# Shaping a minibinder against a Stenotrophomonas SMI1/KNR4 family protein

A tryptophan on one of the target's helices is the landmark of this site, offering a broad aromatic face beside a strip of hydrophobic strand residues. The target is an SMI1/KNR4 family protein from Stenotrophomonas, possibly one domain of it, and the binder is a three-helix miniprotein of 69 residues.

Target sequence: MTPIEQFHKQIWAALGPVDEAAFEAIAAQPPSDAEVQAVEAVLDAPLPPEFVAFSRKSNGLLVVARTELWPEPELYSVGPAWKSWRGVMLFGFDTGDLPEWASLTTAAAALRDLEVEGVAPVFKVLGDHDRIWGVDRDGGSVLVMDGEIQRLDAPIAELYAAEIAELMDRQQEYVRTAPKR

Starting binder: MRREISKEEVARIWARAAVIEYADRNGIDDPDELYRFMEEQYEEILPLLLASDATYYTTLSEFREEARQ

Predicted starting complex, target first:
Amino acid sequence: MTPIEQFHKQIWAALGPVDEAAFEAIAAQPPSDAEVQAVEAVLDAPLPPEFVAFSRKSNGLLVVARTELWPEPELYSVGPAWKSWRGVMLFGFDTGDLPEWASLTTAAAALRDLEVEGVAPVFKVLGDHDRIWGVDRDGGSVLVMDGEIQRLDAPIAELYAAEIAELMDRQQEYVRTAPKR
Amino acid sequence: MRREISKEEVARIWARAAVIEYADRNGIDDPDELYRFMEEQYEEILPLLLASDATYYTTLSEFREEARQ
């Protein structure tokens, strides 16, 4: 199995246990070669080729909770701050239908504003601006938190799978603790 | 097998994700302020997304089929 095929399998395996009744997964339009090249030209580290190949099929993949089972806050409601952390997002290549806030270009600009060098962003948890997951110039996985680079031993696809698992745990915790009467 | 999802439903999903991101960037933790902010931003963003051309998407059903291979 090639590294590209293994990456696809890892992402899809991470999404296998995700309950379709509780979550939705969407992606933007596949990028052209020109769109890929334009983004790669402004990044401060190479993206993993396997991530680029995945993104050519599922650009800017967003996994997000459905409001039917995890409602948005209501006026005068009280709830924990993590209730906004309802999704995990792979940053996407800038296409006509990819929202700006989900783009690799915007994520790279955020890293530059933090004076973080030598990191290409890959994914984040929706609603958590404090943490950006990415790769360094050697292809090693990193977590950028508070402008500091933490180098990690696990492949980026495994780190993504861990955050999908955490997302499912948060959804189950919400259901378990939600007011019933 | 891929299920069809309407352009309108995709636009709503993107718009809801956008308002969560913008609320976080603005440091909004109060539930009432968050609700008002999300409603205002959603009303601003959704028409822009609906006016855009075609959206490509995947569903969890597709990922489950691929994961079993």

Nothing here is measured: every structure and outcome is a computed prediction.

The binder's first helix lies across the target's Ile26, Trp101 and Leu126, its second reaches the region around Glu72, and its third covers Trp12 and Leu15. Each mutant is built on, and compared with, the current lead, initially the starting design.

## 1. I5L/D24T/L60M

I'd call I5L/D24T/L60M a predicted loser for binding. The binder can no longer be placed reliably. In the lead, Ile5 touches the target's Glu24, Asp24 hydrogen-bonds to the target's His129, and Leu60 nestles among the target's Val18, Phe23 and Ala25. Any of these could be the sensitive position.

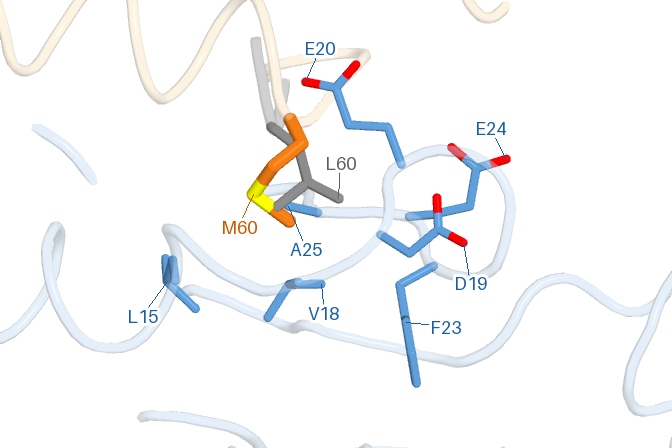
L60M near the target's Val18, Phe23 and Ala25, with the old side chain gray, the new one orange and target residues blue. Each close-up shows one of several predicted models, with close polar atoms joined by dashes; the description keeps to bonds found in a majority of the models.

## 2. A17L/D32A/F63Y

The A17L/D32A/F63Y mutant brings no predicted gain or loss, so the lead stays. The binder's Leu17 reaches further, to the target's Leu62 and Val64, while Ala32 gives up a hydrogen bond to the target's Tyr76 backbone. Tyr63 trades contact with the target's Ala25 and Phe54 for a hydrogen bond to Ser58. These changes may cancel.

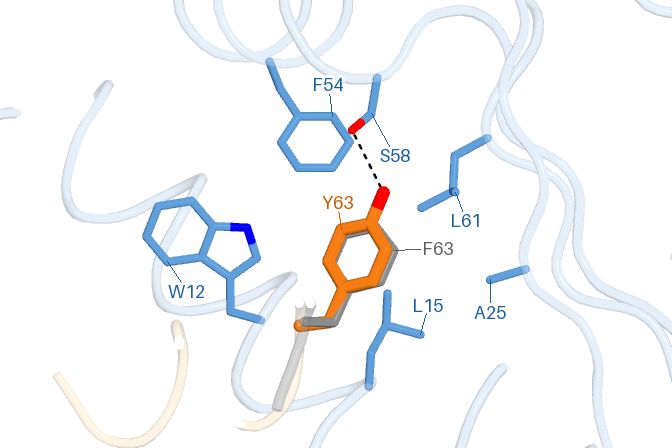
F63Y with the target's Trp12, Leu15, Ser58 and Leu61.

## 3. D24L/R36F/Y56S

Bearing D24L/R36F/Y56S, the binder is expected to bind less strongly. No trustworthy pose emerges. Leucine cannot reproduce Asp24's side-chain hydrogen bonding at the target's His129, and serine lacks the ring that Tyr56 lays against the target's Gln29 and Pro30. The binder's Arg36 has no consistent partner to lose.

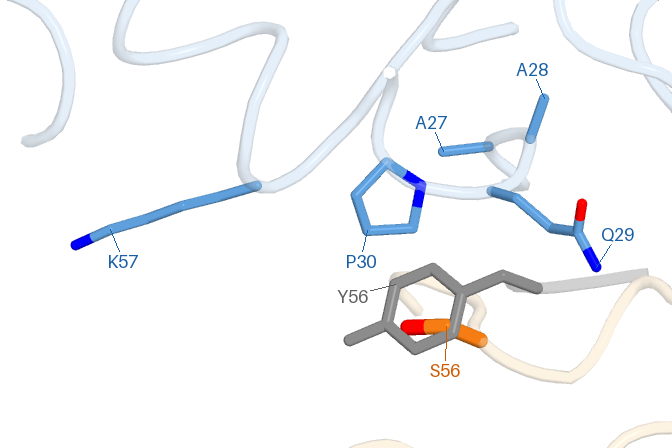
Y56S beside the target's Ala28, Gln29 and Pro30.

## 4. E21Y/R25K/L60F

E21Y/R25K/L60F yields a binder predicted to grip less firmly than the current lead. Its position on the target becomes uncertain. Tyrosine removes the charge pairing the binder's Glu21 with the target's Lys124, and lysine replaces an arginine resting on the target's Trp101. Phenylalanine may also fit poorly where the binder's Leu60 sits.

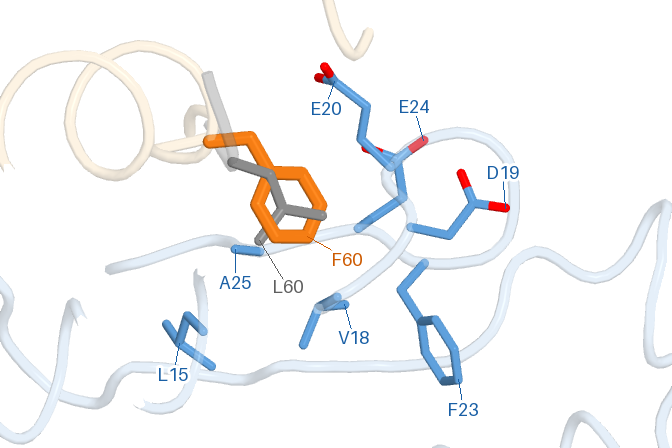
L60F among the target's Leu15, Val18, Phe23 and Ala25.

## 5. W14Y/Y22I/S61P

In the W14Y/Y22I/S61P mutant, predicted recognition of the target is intact but no better, so the lead stays. Tyr14 keeps the tryptophan's partners on the target, Ile26, Leu62, Pro99 and Trp101, suggesting that either aromatic serves. The binder's Ile22 withdraws from Trp101, and Pro61, like the serine, only grazes the target's Glu20.

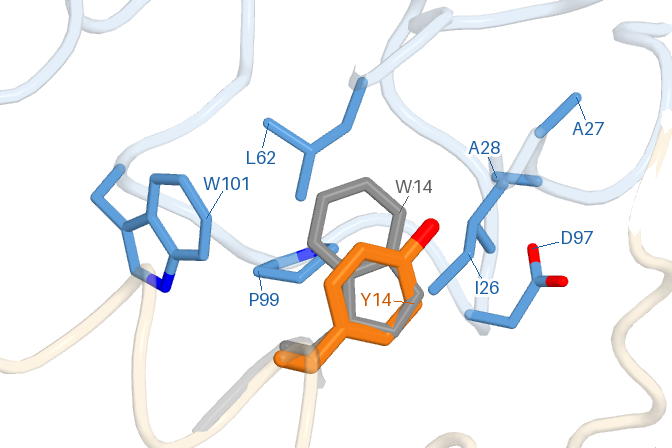
W14Y amid the target's Ile26, Leu62, Pro99 and Trp101.

## 6. I5A/E21Y

I'd call I5A/E21Y a setback for predicted binding. The model finds no dependable placement. Alanine trims the side chain touching the target's Glu24, and tyrosine again displaces Glu21, which bonds to the target's Lys124 and Gly127 backbone. Both mutants containing E21Y lose their pose, which implicates the missing carboxylate without proving the case.

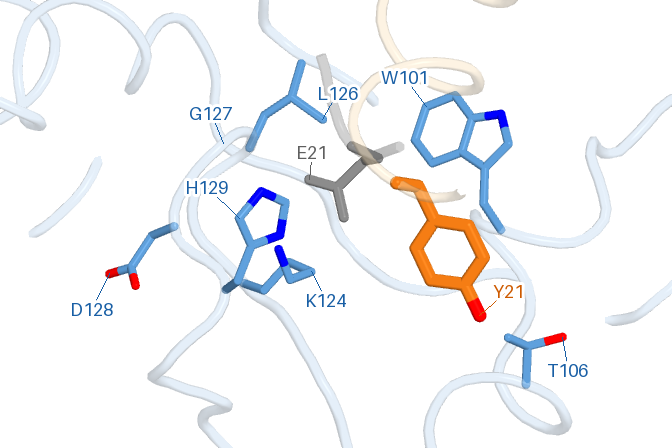
E21Y near the target's Trp101, Lys124, Leu126 and Gly127.

## 7. I20V/Y56K/E66R

The I20V/Y56K/E66R mutant is a keeper, predicted to bind far better, and becomes the current lead. Val20 retains the target's Leu126 but releases Ser84, and Lys56 abandons tyrosine's contacts with the target's Gln29, Pro30 and Asp97. Arg66 hydrogen-bonds to the target's Ser58, where glutamate leaned on Trp12. The binder's Trp14 and Leu49 now reach Asp97. Adding positive charge may suit this rather acidic target, but no substitution can be credited alone.

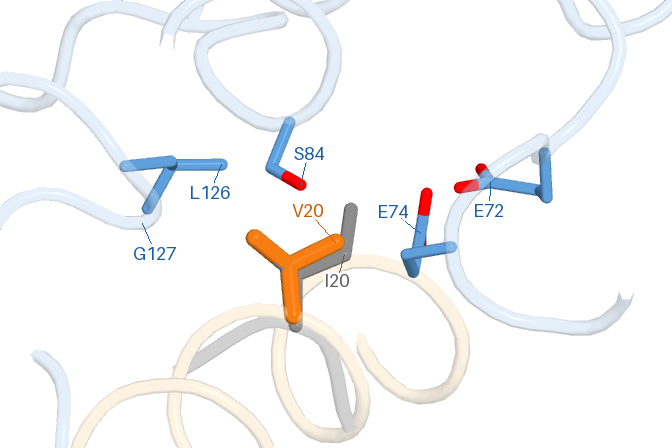
I20V with the target's Ser84 and Leu126.

## 8. Y35F/Q41F/S61R

Bearing Y35F/Q41F/S61R, the binder is predicted to bind far less strongly. Phe41 gains contact with the target's Trp101, but Phe35 drifts from the target's Leu75, and Arg61 loses serine's hydrogen bond to the target's Glu20. The binder's Asp24 also loses its bond to the His129 backbone. These losses may outweigh the added aromatic contact.

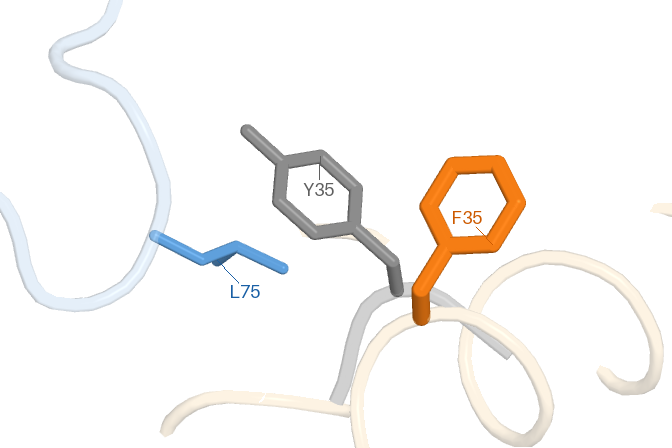
Y35F beside the target's Leu75, with the old binder laid onto the new pose.

## 9. A18G/A54G

A18G/A54G yields a binder expected to hold the target less firmly. Each substitution removes a methyl group, loosening contact with the target's Trp101 and Gln29, respectively. The binder's Val20 also slips off Leu126. Glycine tends to destabilize helices, so it is plausibly costlier at helical position 18 than in the loop at 54.

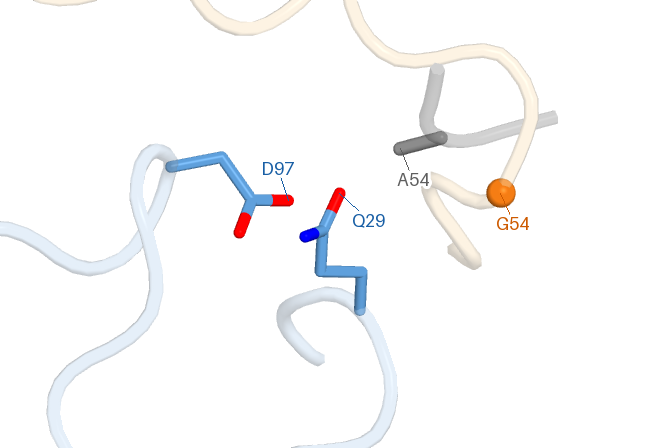
A54G near the target's Gln29 and Asp97.

## 10. L49F/Y57K/R64K

In the L49F/Y57K/R64K mutant, predicted recognition is far poorer. Phe49 still meets the target's Asp97, but Lys57 loses tyrosine's contact with the target's Ala27 and Ala28. Lys64 preserves hydrogen bonds to the target's Gly16 and Val18 backbone, though not the salt bridge to Glu20. The binder's Arg66 also lets go of Ser58, so the cause could lie in several places.

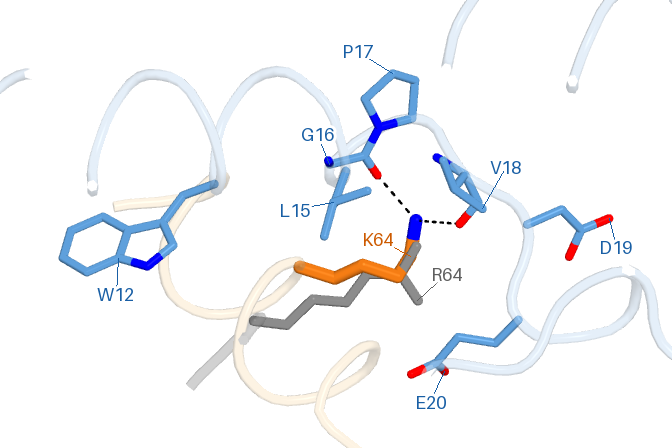
R64K with the target's Gly16, Val18 and Glu20.

## 11. I5L/A17M

I'd call I5L/A17M a heavy predicted loss. No reliable complex forms in the model. The binder's Ile5 only brushes the target, whereas Ala17 sits against the target's Trp101 and Leu126. Leucine is tolerated at 17 in mutant 2, so bulk alone is an incomplete explanation, and every mutant altering Ile5 has also lost its pose.

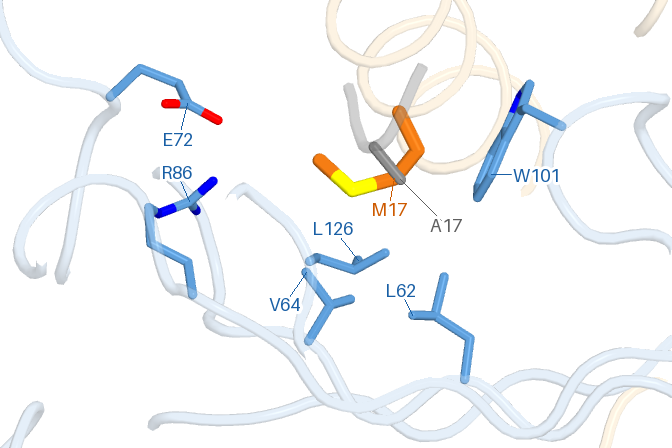
A17M among the target's Leu62, Val64, Trp101 and Leu126.

## 12. V10I/L49V

The V10I/L49V mutant is predicted to bind better and takes over as the current lead. Ile10 offers a larger hydrophobic side chain to the target's Ile26, while Val49 retreats from the charged Asp97. The binder's Trp14 exchanges the target's Ala28 and Asp97 for Leu62 and Leu98. This greasier setting for the ring may explain the gain.

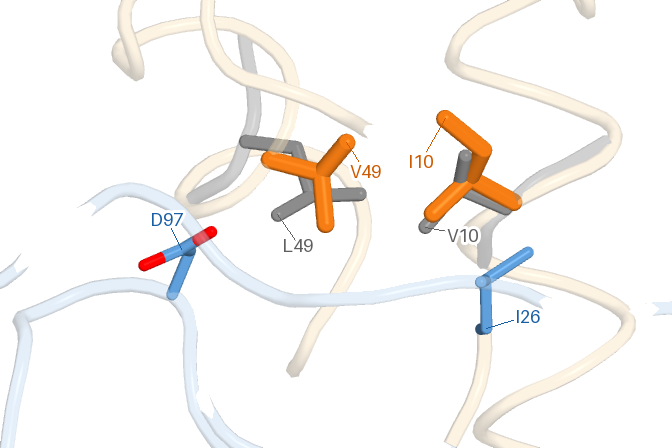
V10I and L49V with the target's Ile26 and Asp97.

## 13. D24A/L48I

Bearing D24A/L48I, the binder is expected to bind less strongly. Ala24 still reaches the target's His129 through its backbone but has no carboxylate to offer. Ile48 moves against the target's Asp97, and the binder's Trp14 loses Leu98. Threonine, leucine and alanine at 24 all accompany declines, suggesting that the aspartate matters.

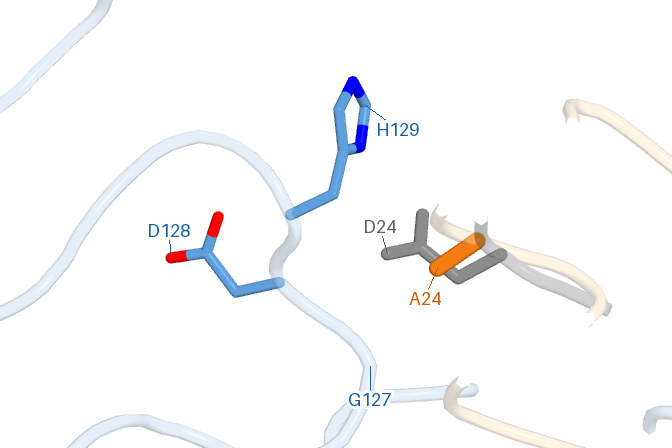
D24A beside the target's Gly127, Asp128 and His129.

## 14. Y57E/T58V/R64A

Y57E/T58V/R64A yields a binder predicted to grip about as firmly as the current lead, which stays. Glu57 swaps contact with the target's Ala27 for a salt bridge to the target's Arg66. Val58 settles against the target's Ala25, Ile26 and Leu61 and pairs with the Ala25 backbone. Ala64 surrenders the salt bridge to the target's Glu20. Gains and losses appear to balance.

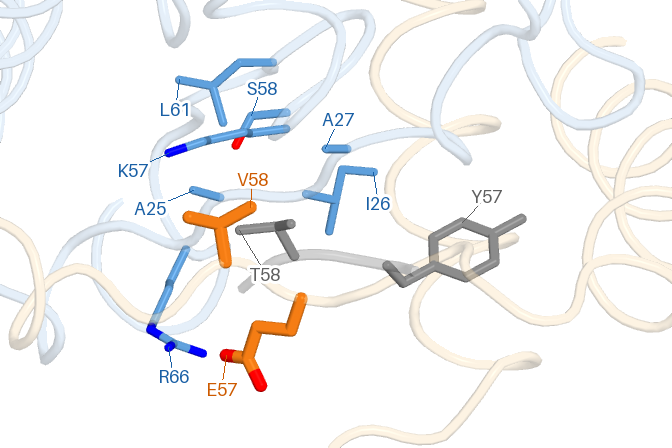
T58V and Y57E with the target's Ala25, Ile26, Leu61 and Arg66.

## 15. A17M/R64A

In the A17M/R64A mutant, modelled recognition is far poorer. Met17 keeps the target's Trp101 and Leu126, but the binder's Val20 and Glu21 both lose Leu126. Ala64 gives up the target's Glu20 and hardly reaches Gly16. Since R64A is tolerated in mutant 14, methionine is the likelier cause, perhaps because it unsettles its helical neighbors.

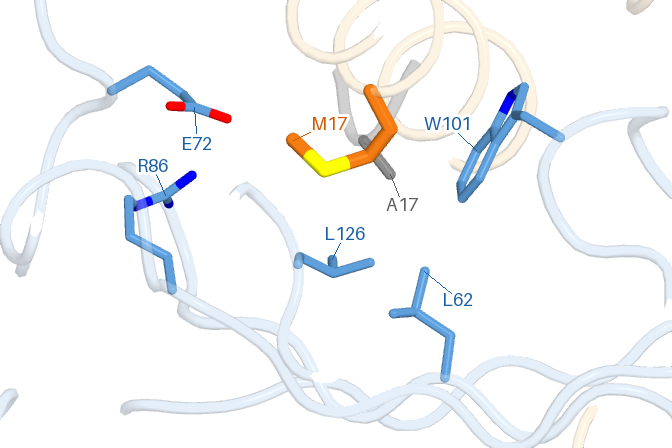
A17M with the target's Leu62, Trp101 and Leu126.

## 16. A54G/T58V/R64A

I'd call A54G/T58V/R64A a predicted winner, and it becomes the current lead. Val58 again pairs with the target's Ala25 backbone and covers Ile26 and Leu61, which threonine scarcely reaches. Gly54 skims the target's Gln29, and Ala64 rests on Gly16. The binder's Ser52 gains a hydrogen bond to Asp97, and its Thr55 bonds to the Ala27 backbone. This mutant differs from mutant 14 only in having Gly54 and retaining Tyr57, so loop flexibility, the aromatic ring or both probably supply the advantage.

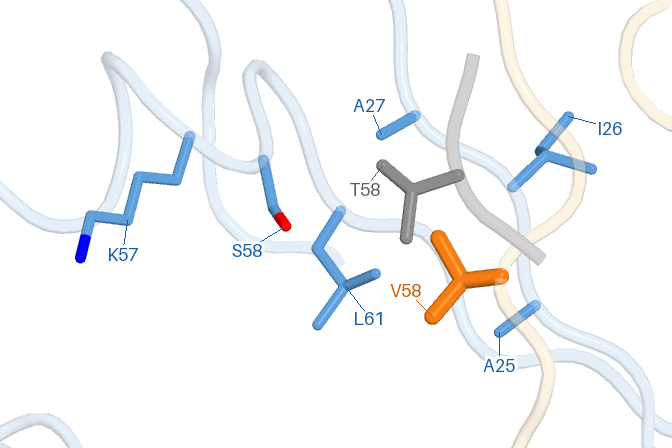
T58V against the target's Ala25, Ile26 and Leu61.

## 17. S52N/K56Y/Y57T

The S52N/K56Y/Y57T mutant is one to drop, with weaker predicted binding. Asn52 loses serine's hydrogen bonds to the target's Gln29 and Asp97, and Tyr56 loses backbone pairing with the target's Ala27. Thr57 lacks tyrosine's reach to the target's Glu24 and Arg66. The loop seems to peel away from the target.

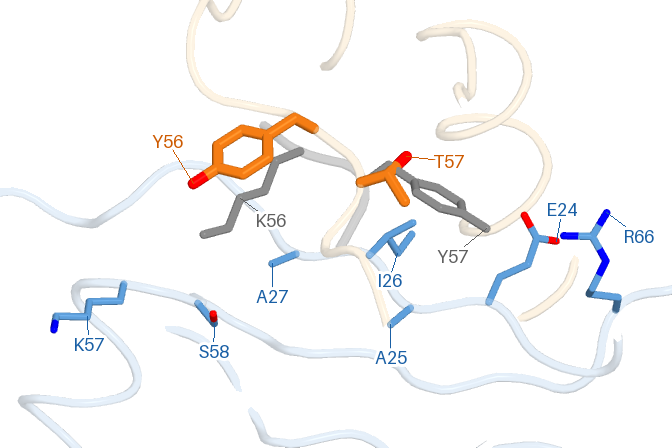
K56Y and Y57T near the target's Glu24, Ala27, Lys57 and Arg66.

## 18. S52A/K56Q/S61L

Bearing S52A/K56Q/S61L, the binder is predicted to bind less strongly. Gln56 preserves lysine's contacts with the target's Ala27 and Lys57, though not its charge, and Leu61 stays peripheral. Ala52 cannot make serine's hydrogen bonds to the target's Gln29 and Asp97, and the binder's Thr55 loses its bond to Ala27. As in mutant 17, replacing Ser52 may loosen the loop.

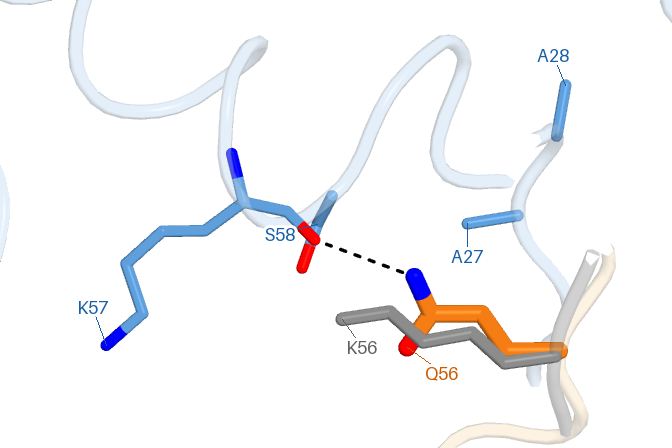
K56Q beside the target's Ala27 and Lys57.

## What the target wants

Mutant 16 is the best design overall, with a confidently modelled interface and far better predicted binding than the start. It carries V10I/I20V/L49V/A54G/Y56K/T58V/R64A/E66R.

Final binder: MRREISKEEIARIWARAAVVEYADRNGIDDPDELYRFMEEQYEEILPLVLASDGTKYVTLSEFAERARQ

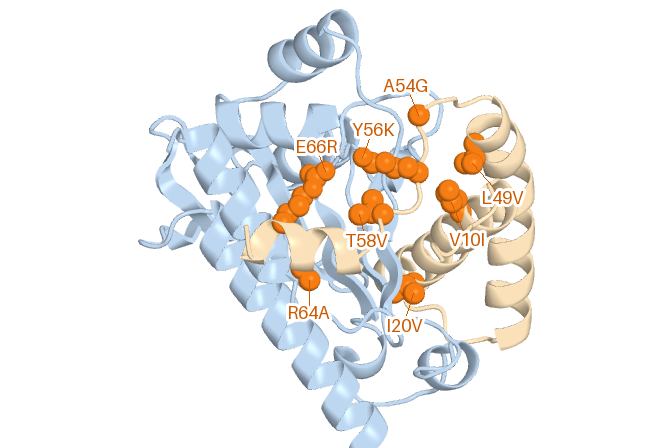
The whole final complex, with the target pale blue, the binder pale orange and side chains that differ from the start as orange spheres.

On the binder's first helix, the predictions favor isoleucine at 10, an aromatic at 14 and compact hydrophobic residues at 17, 18 and 20, covering the target's Ile26, Leu62, Trp101 and Leu126. They also favor carboxylates at binder positions 21 and 24, facing the target's Lys124 and His129.

In the binder's loop, they favor Ser52 for hydrogen bonding, Gly54, Lys56 and Tyr57, with the hydrophobic Val58 pairing along the target's strand at Ala25. On the third helix, the binder's Leu60 and Phe63 cover the target's Phe23, Leu15 and Trp12. Arg66 arrives with the largest gain, while the salt bridge from position 64 appears dispensable.

The predictions argue against methionine at binder position 17, glycine at 18, and replacing Ile5, Glu21, Asp24, Ser52 or Leu60. Because substitutions are always tested in groups, these preferences remain inferences.